# Swapping nanobody side chains against a bacterial multi-ubiquitin domain-containing protein

The target, from a bacterial multi-ubiquitin domain-containing protein: MNDHKITILINQTPYHFEQDTLSPQNFRDAVHAPGEYEVWQILKSPDPEGQLPKDDLQVTSEVLIKSGQHYRVVPPGTFGGTDGV

The starting nanobody, numbered sequentially rather than by an antibody scheme: QVKLEESGGGLVQAGGSLRLSCAASERPSDDDLTAWFRQAPGAEREFVAVIAWDSDETYYADSVKGRFTISRDNAKVTVYLQMNNLKREDTAVYFCAVIVHRKIGGSDIFDVYWGQGTQVTVSS

Here is the predicted structure of the unmutated complex.
Amino acid sequence: MNDHKITILINQTPYHFEQDTLSPQNFRDAVHAPGEYEVWQILKSPDPEGQLPKDDLQVTSEVLIKSGQHYRVVPPGTFGGTDGV
Amino acid sequence: QVKLEESGGGLVQAGGSLRLSCAASERPSDDDLTAWFRQAPGAEREFVAVIAWDSDETYYADSVKGRFTISRDNAKVTVYLQMNNLKREDTAVYFCAVIVHRKIGGSDIFDVYWGQGTQVTVSS
Repeated sequence: MNDHKITILINQTPYHFEQDTLSPQNFRDAVHAPGEYEVWQILKSPDPEGQLPKDDLQVTSEVLIKSGQHYRVVPPGTFGGTDGV
Repeated sequence: QVKLEESGGGLVQAGGSLRLSCAASERPSDDDLTAWFRQAPGAEREFVAVIAWDSDETYYADSVKGRFTISRDNAKVTVYLQMNNLKREDTAVYFCAVIVHRKIGGSDIFDVYWGQGTQVTVSS
């Protein structure tokens, strides 16, 4: 039996992981997203619209996850445009 | 395939309480989660609360902490959402969902199964 599972929100849905390190592909696989989708950690700001996604934490390599963190897995360009956010 | 039936919604005055039920056609596995979500008209669906089937581990959205309690009855294969001190902003269609965890080799893959929803309306 696993000692501890980590619950994070991806696209506002909770997911249970037995590991504490995830790659961008792990996030995409979890939600059945194509490989071109971007992975973003939403910082605890109550209004992520107040900070542009490129200043946020785009997940481009393995990250240590903790219960209660929020992530988005989105098509390219959703958070990438500084002009249109 | 698991089927989910929500019940317990209705009209209630602000400050009141309701208990929602989510009955499953089959017991989810120990690695699965059952969660409540809600969606107000014109808004995105938002997470409310989640409970694991292998423990009593729970997690709540900040907006409902201290007012809502998620629980389960294993004998009835039912998950409950006790909603106390209801506010007008709690008005929404409430959905239960089972997040099915699949392990294929070293990959974690999840499928989400949704109920049809039950309306909660908080007046005054």

All structures and binding outcomes here come from computer prediction, not from measurement.

## 1. What happens with threonine in place of the binder's Asp108?

This candidate scores below the starting design, which remains the template for further swaps. Asp108, in CDR3, rests against the target's Phe17. With the branched, uncharged threonine, the nanobody has no reliable placement, so the cause is unclear.

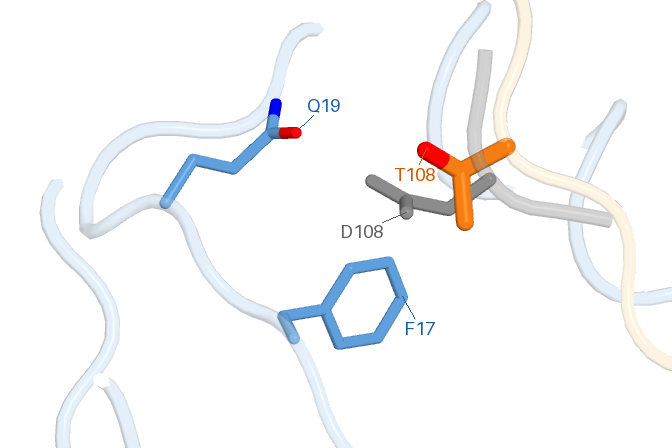
Threonine in place of Asp108 beside target Phe17 and Gln19, with the old side chain gray, the new one orange and target residues blue. Each close-up shows one of several predicted models, with close polar atoms joined by dashes; only those that persist from model to model count as bonds in the text.

## 2. What about phenylalanine in place of Glu57, Ile109 and Asp111, and tryptophan in place of Lys103?

Predicted affinity falls. In CDR2, Phe57 gains contact with the target's Thr7 and Ser67. In CDR3, Phe109 shifts from the target's His32 to Asp29, while Phe111 lies against His32 without the old hydrogen bond. Trp103 gives up a salt bridge to the target's Glu18. The lost polar pairings may outweigh the new packing.

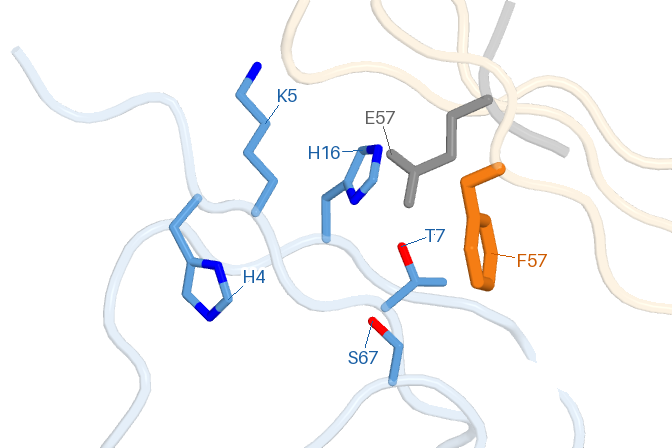
Phenylalanine in place of Glu57, with target Lys5, Thr7 and Ser67.

## 3. How does tyrosine fare in place of Leu33?

It is predicted to bind worse. Leu33, in CDR1, lies along the target's strand at Pro14, Tyr15 and His16. The docking becomes uncertain with tyrosine, whose rigid ring may be too bulky here.

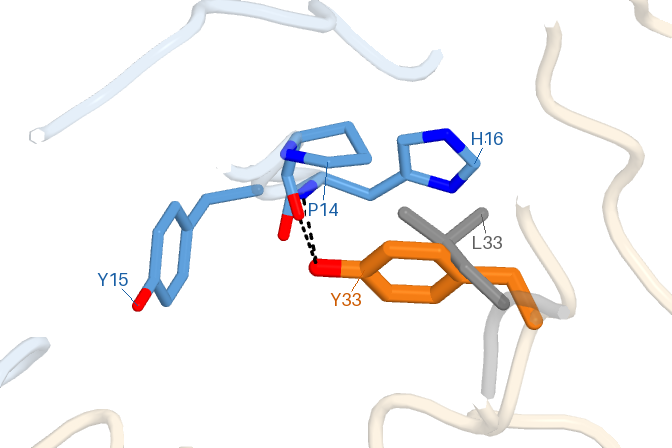
Tyrosine in place of Leu33, with target Pro14, Tyr15 and His16.

## 4. What does leucine do in place of Asp111?

Predicted affinity falls sharply, and no dependable binding position emerges. Asp111 hydrogen-bonds to the target's His32. Leucine's side chain cannot do this, which probably explains the loss.

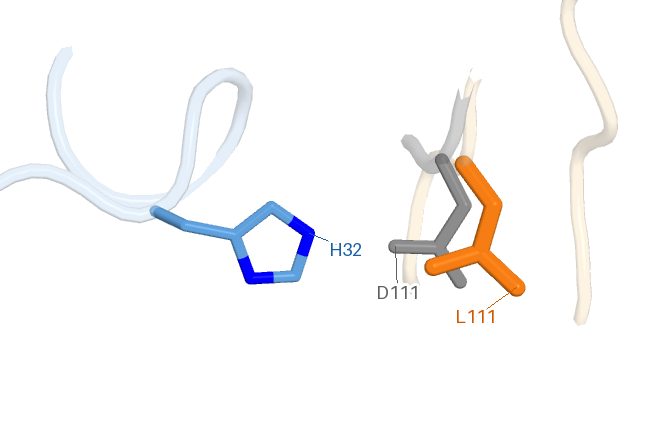
Leucine in place of Asp111, overlaid on the template's pose near target His32.

## 5. What follows from tryptophan in place of Phe110?

The candidate scores below the template. Phe110, in CDR3, nestles among the target's Tyr15, His16, Phe17 and Ala30, while its backbone hydrogen-bonds to Ala30 and His32. Tryptophan leaves the complex ill-defined, perhaps because its larger ring system disturbs that fit.

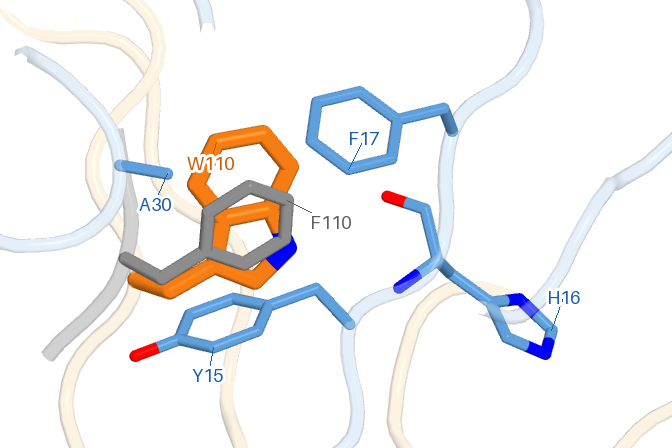
Tryptophan in place of Phe110, with target Tyr15, His16, Phe17 and Ala30.

## 6. And with tyrosine in place of Leu33, histidine in place of Tyr59, leucine in place of Ile99 and tryptophan in place of Phe110?

Predicted binding is far worse, with no settled arrangement. Tyr33 and Trp110 each hurt alone. This candidate also alters CDR3's Ile99, which sits against the target's Thr13, Pro14 and Tyr15, and CDR2's Tyr59, which only grazes the target's Gly68. Their share of the loss is unknown.

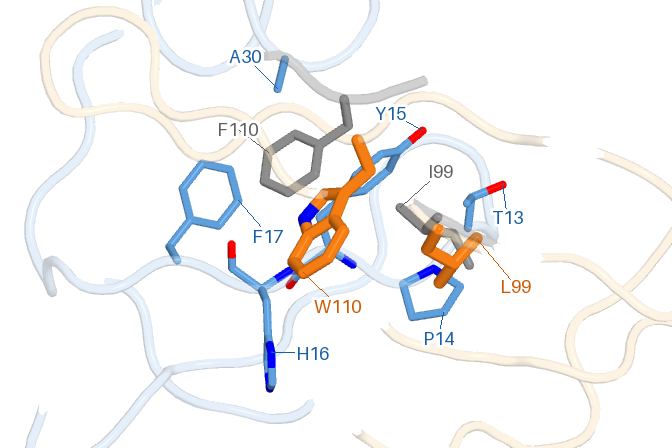
Tryptophan in place of Phe110 and leucine in place of Ile99, overlaid on the template's pose along target Thr13 to Phe17 and Ala30.

## 7. What about methionine in place of Leu33, proline in place of Val50, tyrosine in place of Asp54 and alanine in place of Ile99?

This set scores far below the template and cannot be placed with confidence. The binder's Leu33, Val50 and Ile99 all press on the target's Pro14, and Asp54 forms a salt bridge with its Lys5. Reshaping that hydrophobic cluster while removing a charge pair may be too disruptive, but no single swap can be blamed.

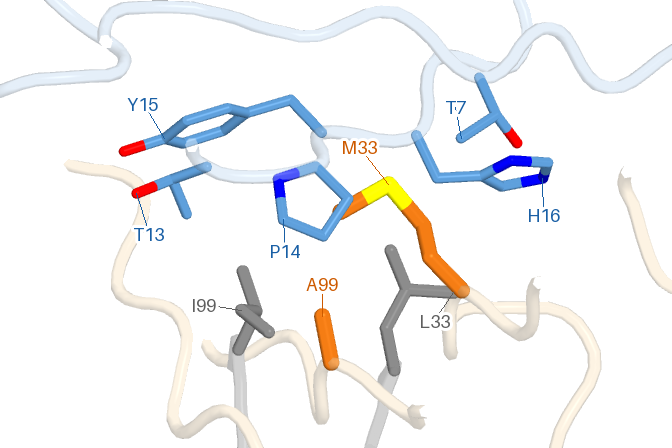
Methionine in place of Leu33 and alanine in place of Ile99, with target Thr7 and Thr13 to His16.

## 8. How does serine fare in place of Phe110?

Predicted affinity drops steeply, and the docking is unresolved. Small, polar serine probably leaves empty the space that the ring fills between the target's Tyr15, Phe17 and Ala30.

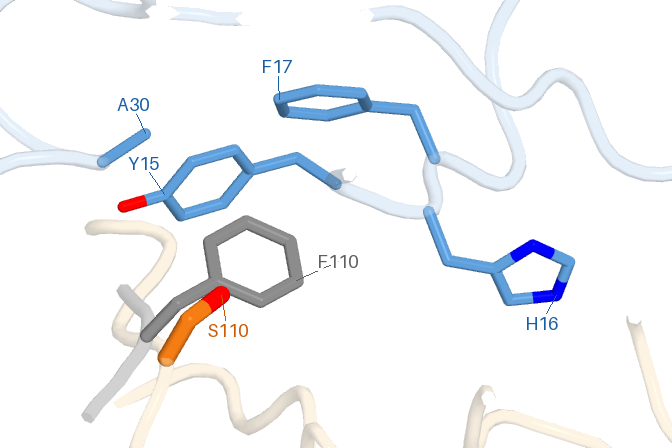
Serine in place of Phe110, with target Tyr15, His16, Phe17 and Ala30.

## 9. What does tyrosine do in place of Asp108?

It scores below the template. Tyr108 keeps contact with the target's Phe17, reaches Gln19, and hydrogen-bonds to the backbone of Glu18 and Ala30. The binder's Ile99 loses contact with the target's Pro14, which may offset these gains, though the contacts do not clearly explain the result.

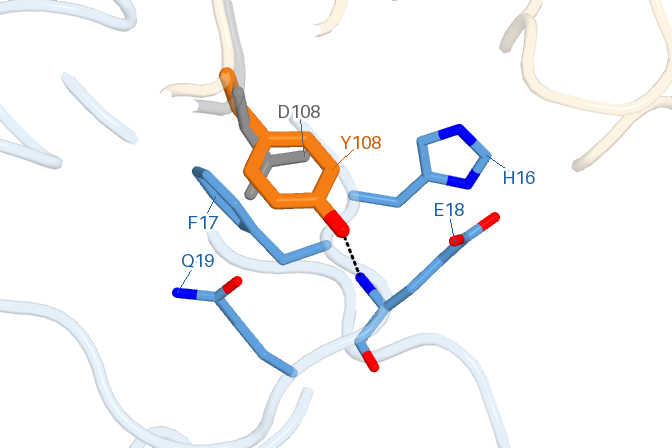
Tyrosine in place of Asp108, with target His16 to Gln19.

## 10. What comes of serine in place of Asp30, glutamate in place of Asp54 and Tyr59, and isoleucine in place of Val112?

The nanobody is predicted to bind far worse and finds no clear position. Its Asp30, Tyr59 and Val112 only brush the target, while Asp54 pairs with the target's Lys5. Glutamate keeps that negative charge but lengthens its reach. Which swap matters is unclear.

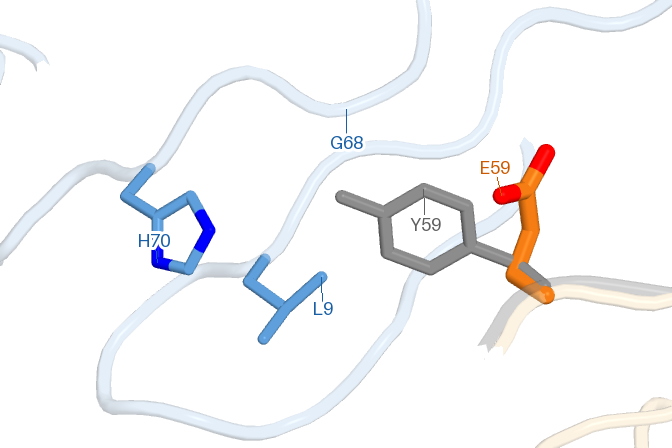
Glutamate in place of Tyr59, overlaid on the template's pose near target Leu9, Gly68 and His70.

## 11. What about histidine in place of Glu57, tryptophan in place of Tyr59, methionine in place of Phe110 and valine in place of Asp111?

Predicted affinity falls a long way, leaving no trustworthy complex. The binder's Glu57 and Tyr59 hardly meet the target. The likelier causes are losing the Phe110 ring and Asp111's hydrogen bond to the target's His32, since both positions are sensitive to single swaps.

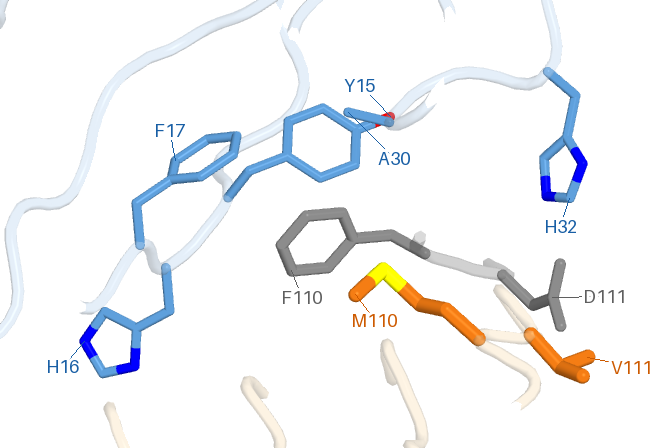
Methionine in place of Phe110 and valine in place of Asp111, overlaid on the template's pose near target Tyr15 to Phe17, Ala30 and His32.

## 12. What happens with lysine in place of Phe110?

It scores far below the template, with no firm placement. Lysine would bring a charge into the largely nonpolar site around the target's Phe17 and Ala30. Together, the tryptophan, serine and lysine results suggest that both size and aromatic character matter here.

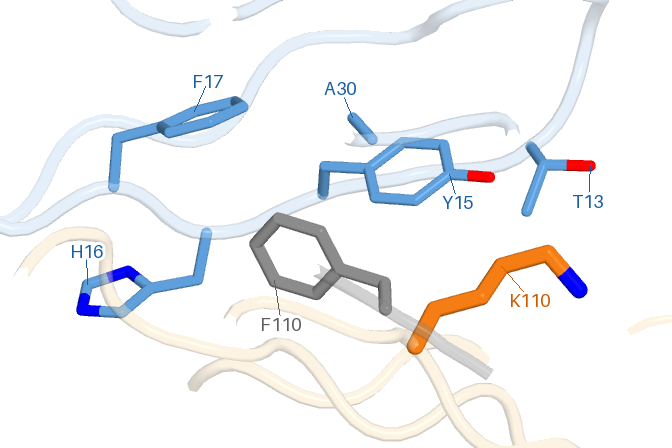
Lysine in place of Phe110, with target Thr13, Tyr15 to Phe17 and Ala30.

## 13. And with tyrosine in place of Asp32, glycine in place of Asp56, valine in place of Ile99 and arginine in place of Ile109?

Predicted binding is worse, and the binding position is in doubt. Neither binder aspartate has a lasting target contact. Valine shortens a side chain that covers the target's Thr13 to Tyr15, and arginine adds charge where Ile109 leans on the target's His32. Either could contribute.

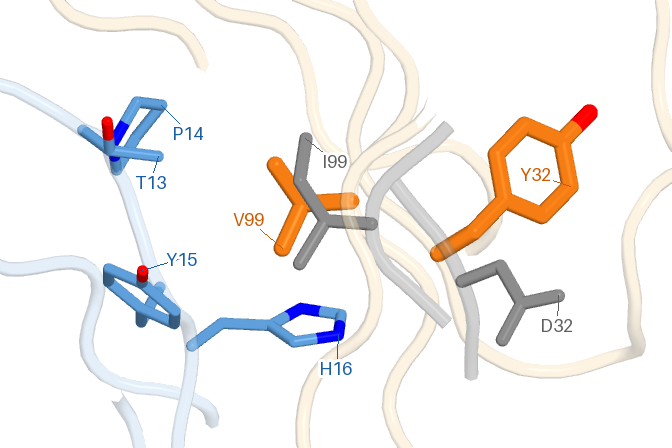
Valine in place of Ile99 and tyrosine in place of Asp32, with target Thr13 to His16.

## 14. How does methionine fare in place of Tyr59?

Predicted affinity rises, and this candidate becomes the template. Tyr59 only skims the target's Gly68, whereas Met59 packs against both Gly68 and Thr7. A flexible, nonpolar chain seems to settle onto this surface more readily than a stiff ring.

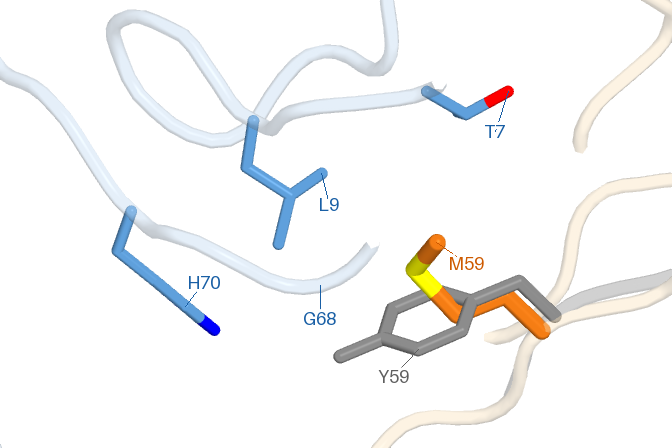
Methionine in place of Tyr59, with target Thr7, Leu9, Gly68 and His70.

## 15. With Met59 present, what does threonine do in place of Asp108?

The candidate scores far below the new template. Thr108 makes a backbone hydrogen bond with the target's Ala30 but lacks aspartate's contact with Phe17. That loss may matter, although tyrosine kept the contact and also scored lower.

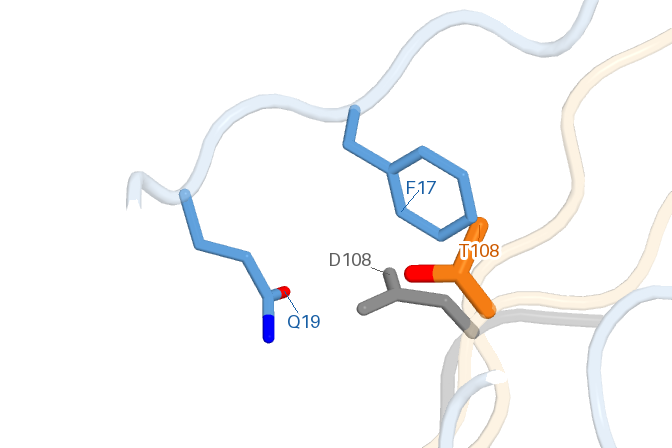
Threonine in place of Asp108, with target Phe17 and Gln19.

## 16. What follows from glutamine in place of Met59?

It is predicted to bind far worse, and the docking becomes unreliable. Glutamine is about as long and flexible as methionine but ends in a polar amide. The patch at the target's Thr7 and Gly68 therefore appears to prefer a nonpolar partner.

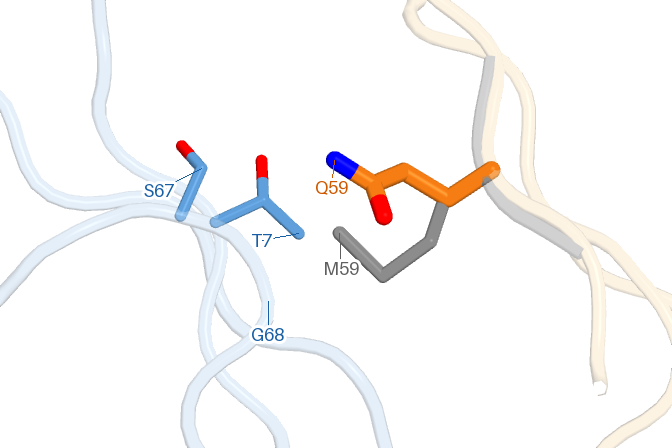
Glutamine in place of Met59, overlaid on the template's pose near target Thr7, Ser67 and Gly68.

## 17. What happens with methionine in place of Leu33 as the only swap?

This scores above the template and replaces it, carrying Met59 along. Met33 keeps leucine's contacts with the target's Pro14, Tyr15 and His16 and also reaches Thr7. An unbranched chain may add reach without tyrosine's bulk. The loss in candidate 7 thus probably owes more to the accompanying swaps.

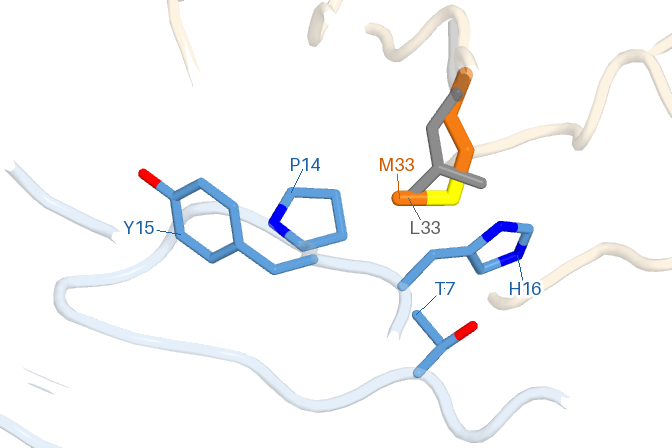
Methionine in place of Leu33, with target Thr7 and Pro14 to His16.

## 18. What about aspartate in place of Ala52, serine in place of Trp53, lysine in place of His101 and threonine in place of Asp108?

Predicted affinity rises, and all four swaps are kept. In CDR2, where Ala52 had no steady partner, Asp52 forms a salt bridge with the target's Lys5 and a hydrogen bond with His16. The binder's Asp31 loses its own bridge to Lys5. Neither Trp53 nor Ser53 holds a target contact.

In CDR3, His101 only grazed the target's His16, but Lys101 lies against it and pairs with Glu18. Thr108 retains a backbone bond to the target's Ala30, also seen in this template, and loses Phe17. The new charge pairs plausibly drive the gain, though neither is tested alone. Thr108 hurt twice by itself and may simply be tolerated.

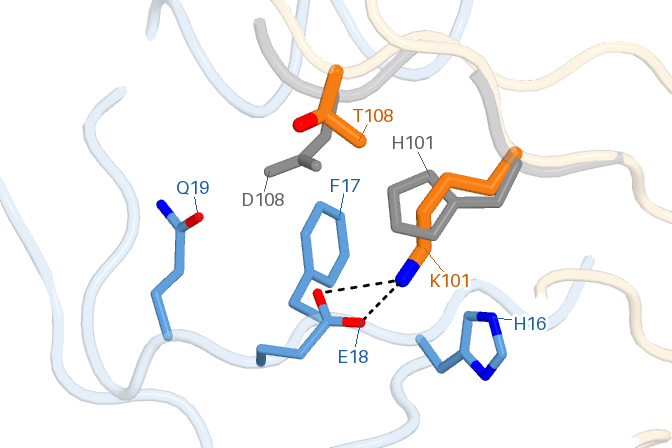
Threonine in place of Asp108 and lysine in place of His101, with target His16 to Gln19.

## What does this target want from a binder?

The best design is candidate 18, which carries Met33, Asp52, Ser53, Met59, Lys101 and Thr108. It has a confidently modelled interface and is predicted to bind far better than the start.

Its sequence: QVKLEESGGGLVQAGGSLRLSCAASERPSDDDMTAWFRQAPGAEREFVAVIDSDSDETMYADSVKGRFTISRDNAKVTVYLQMNNLKREDTAVYFCAVIVKRKIGGSTIFDVYWGQGTQVTVSS

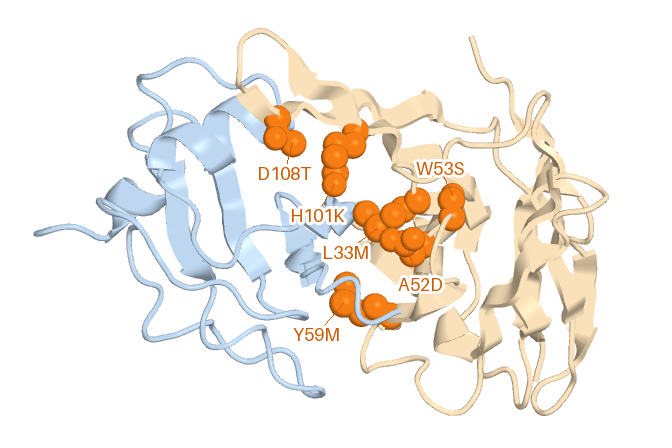
The final complex, with the target pale blue, the binder pale orange and side chains that differ from the start as orange spheres.

The predictions favor nonpolar cover for the target's strand around Pro14, supplied by the binder's Met33, Val50 and Ile99 and framework Phe37 and Phe47. Methionine suits binder position 33 and also position 59, which faces the target's Thr7 and Gly68.

In CDR3, they favor phenylalanine at 110, among the target's Tyr15, Phe17 and Ala30, and hydrogen-bonding aspartate at 111, opposite the target's His32, which Ile109 also touches. Complementary charges appear useful, on evidence from combined swaps: binder Asp52 for the target's Lys5, and binder Lys101 for its Glu18.

The predictions argue against larger, tiny or charged replacements for the binder's Phe110, a nonpolar side chain at 111, tyrosine at 33, polar glutamine at 59, and threonine or tyrosine at 108 as a lone swap.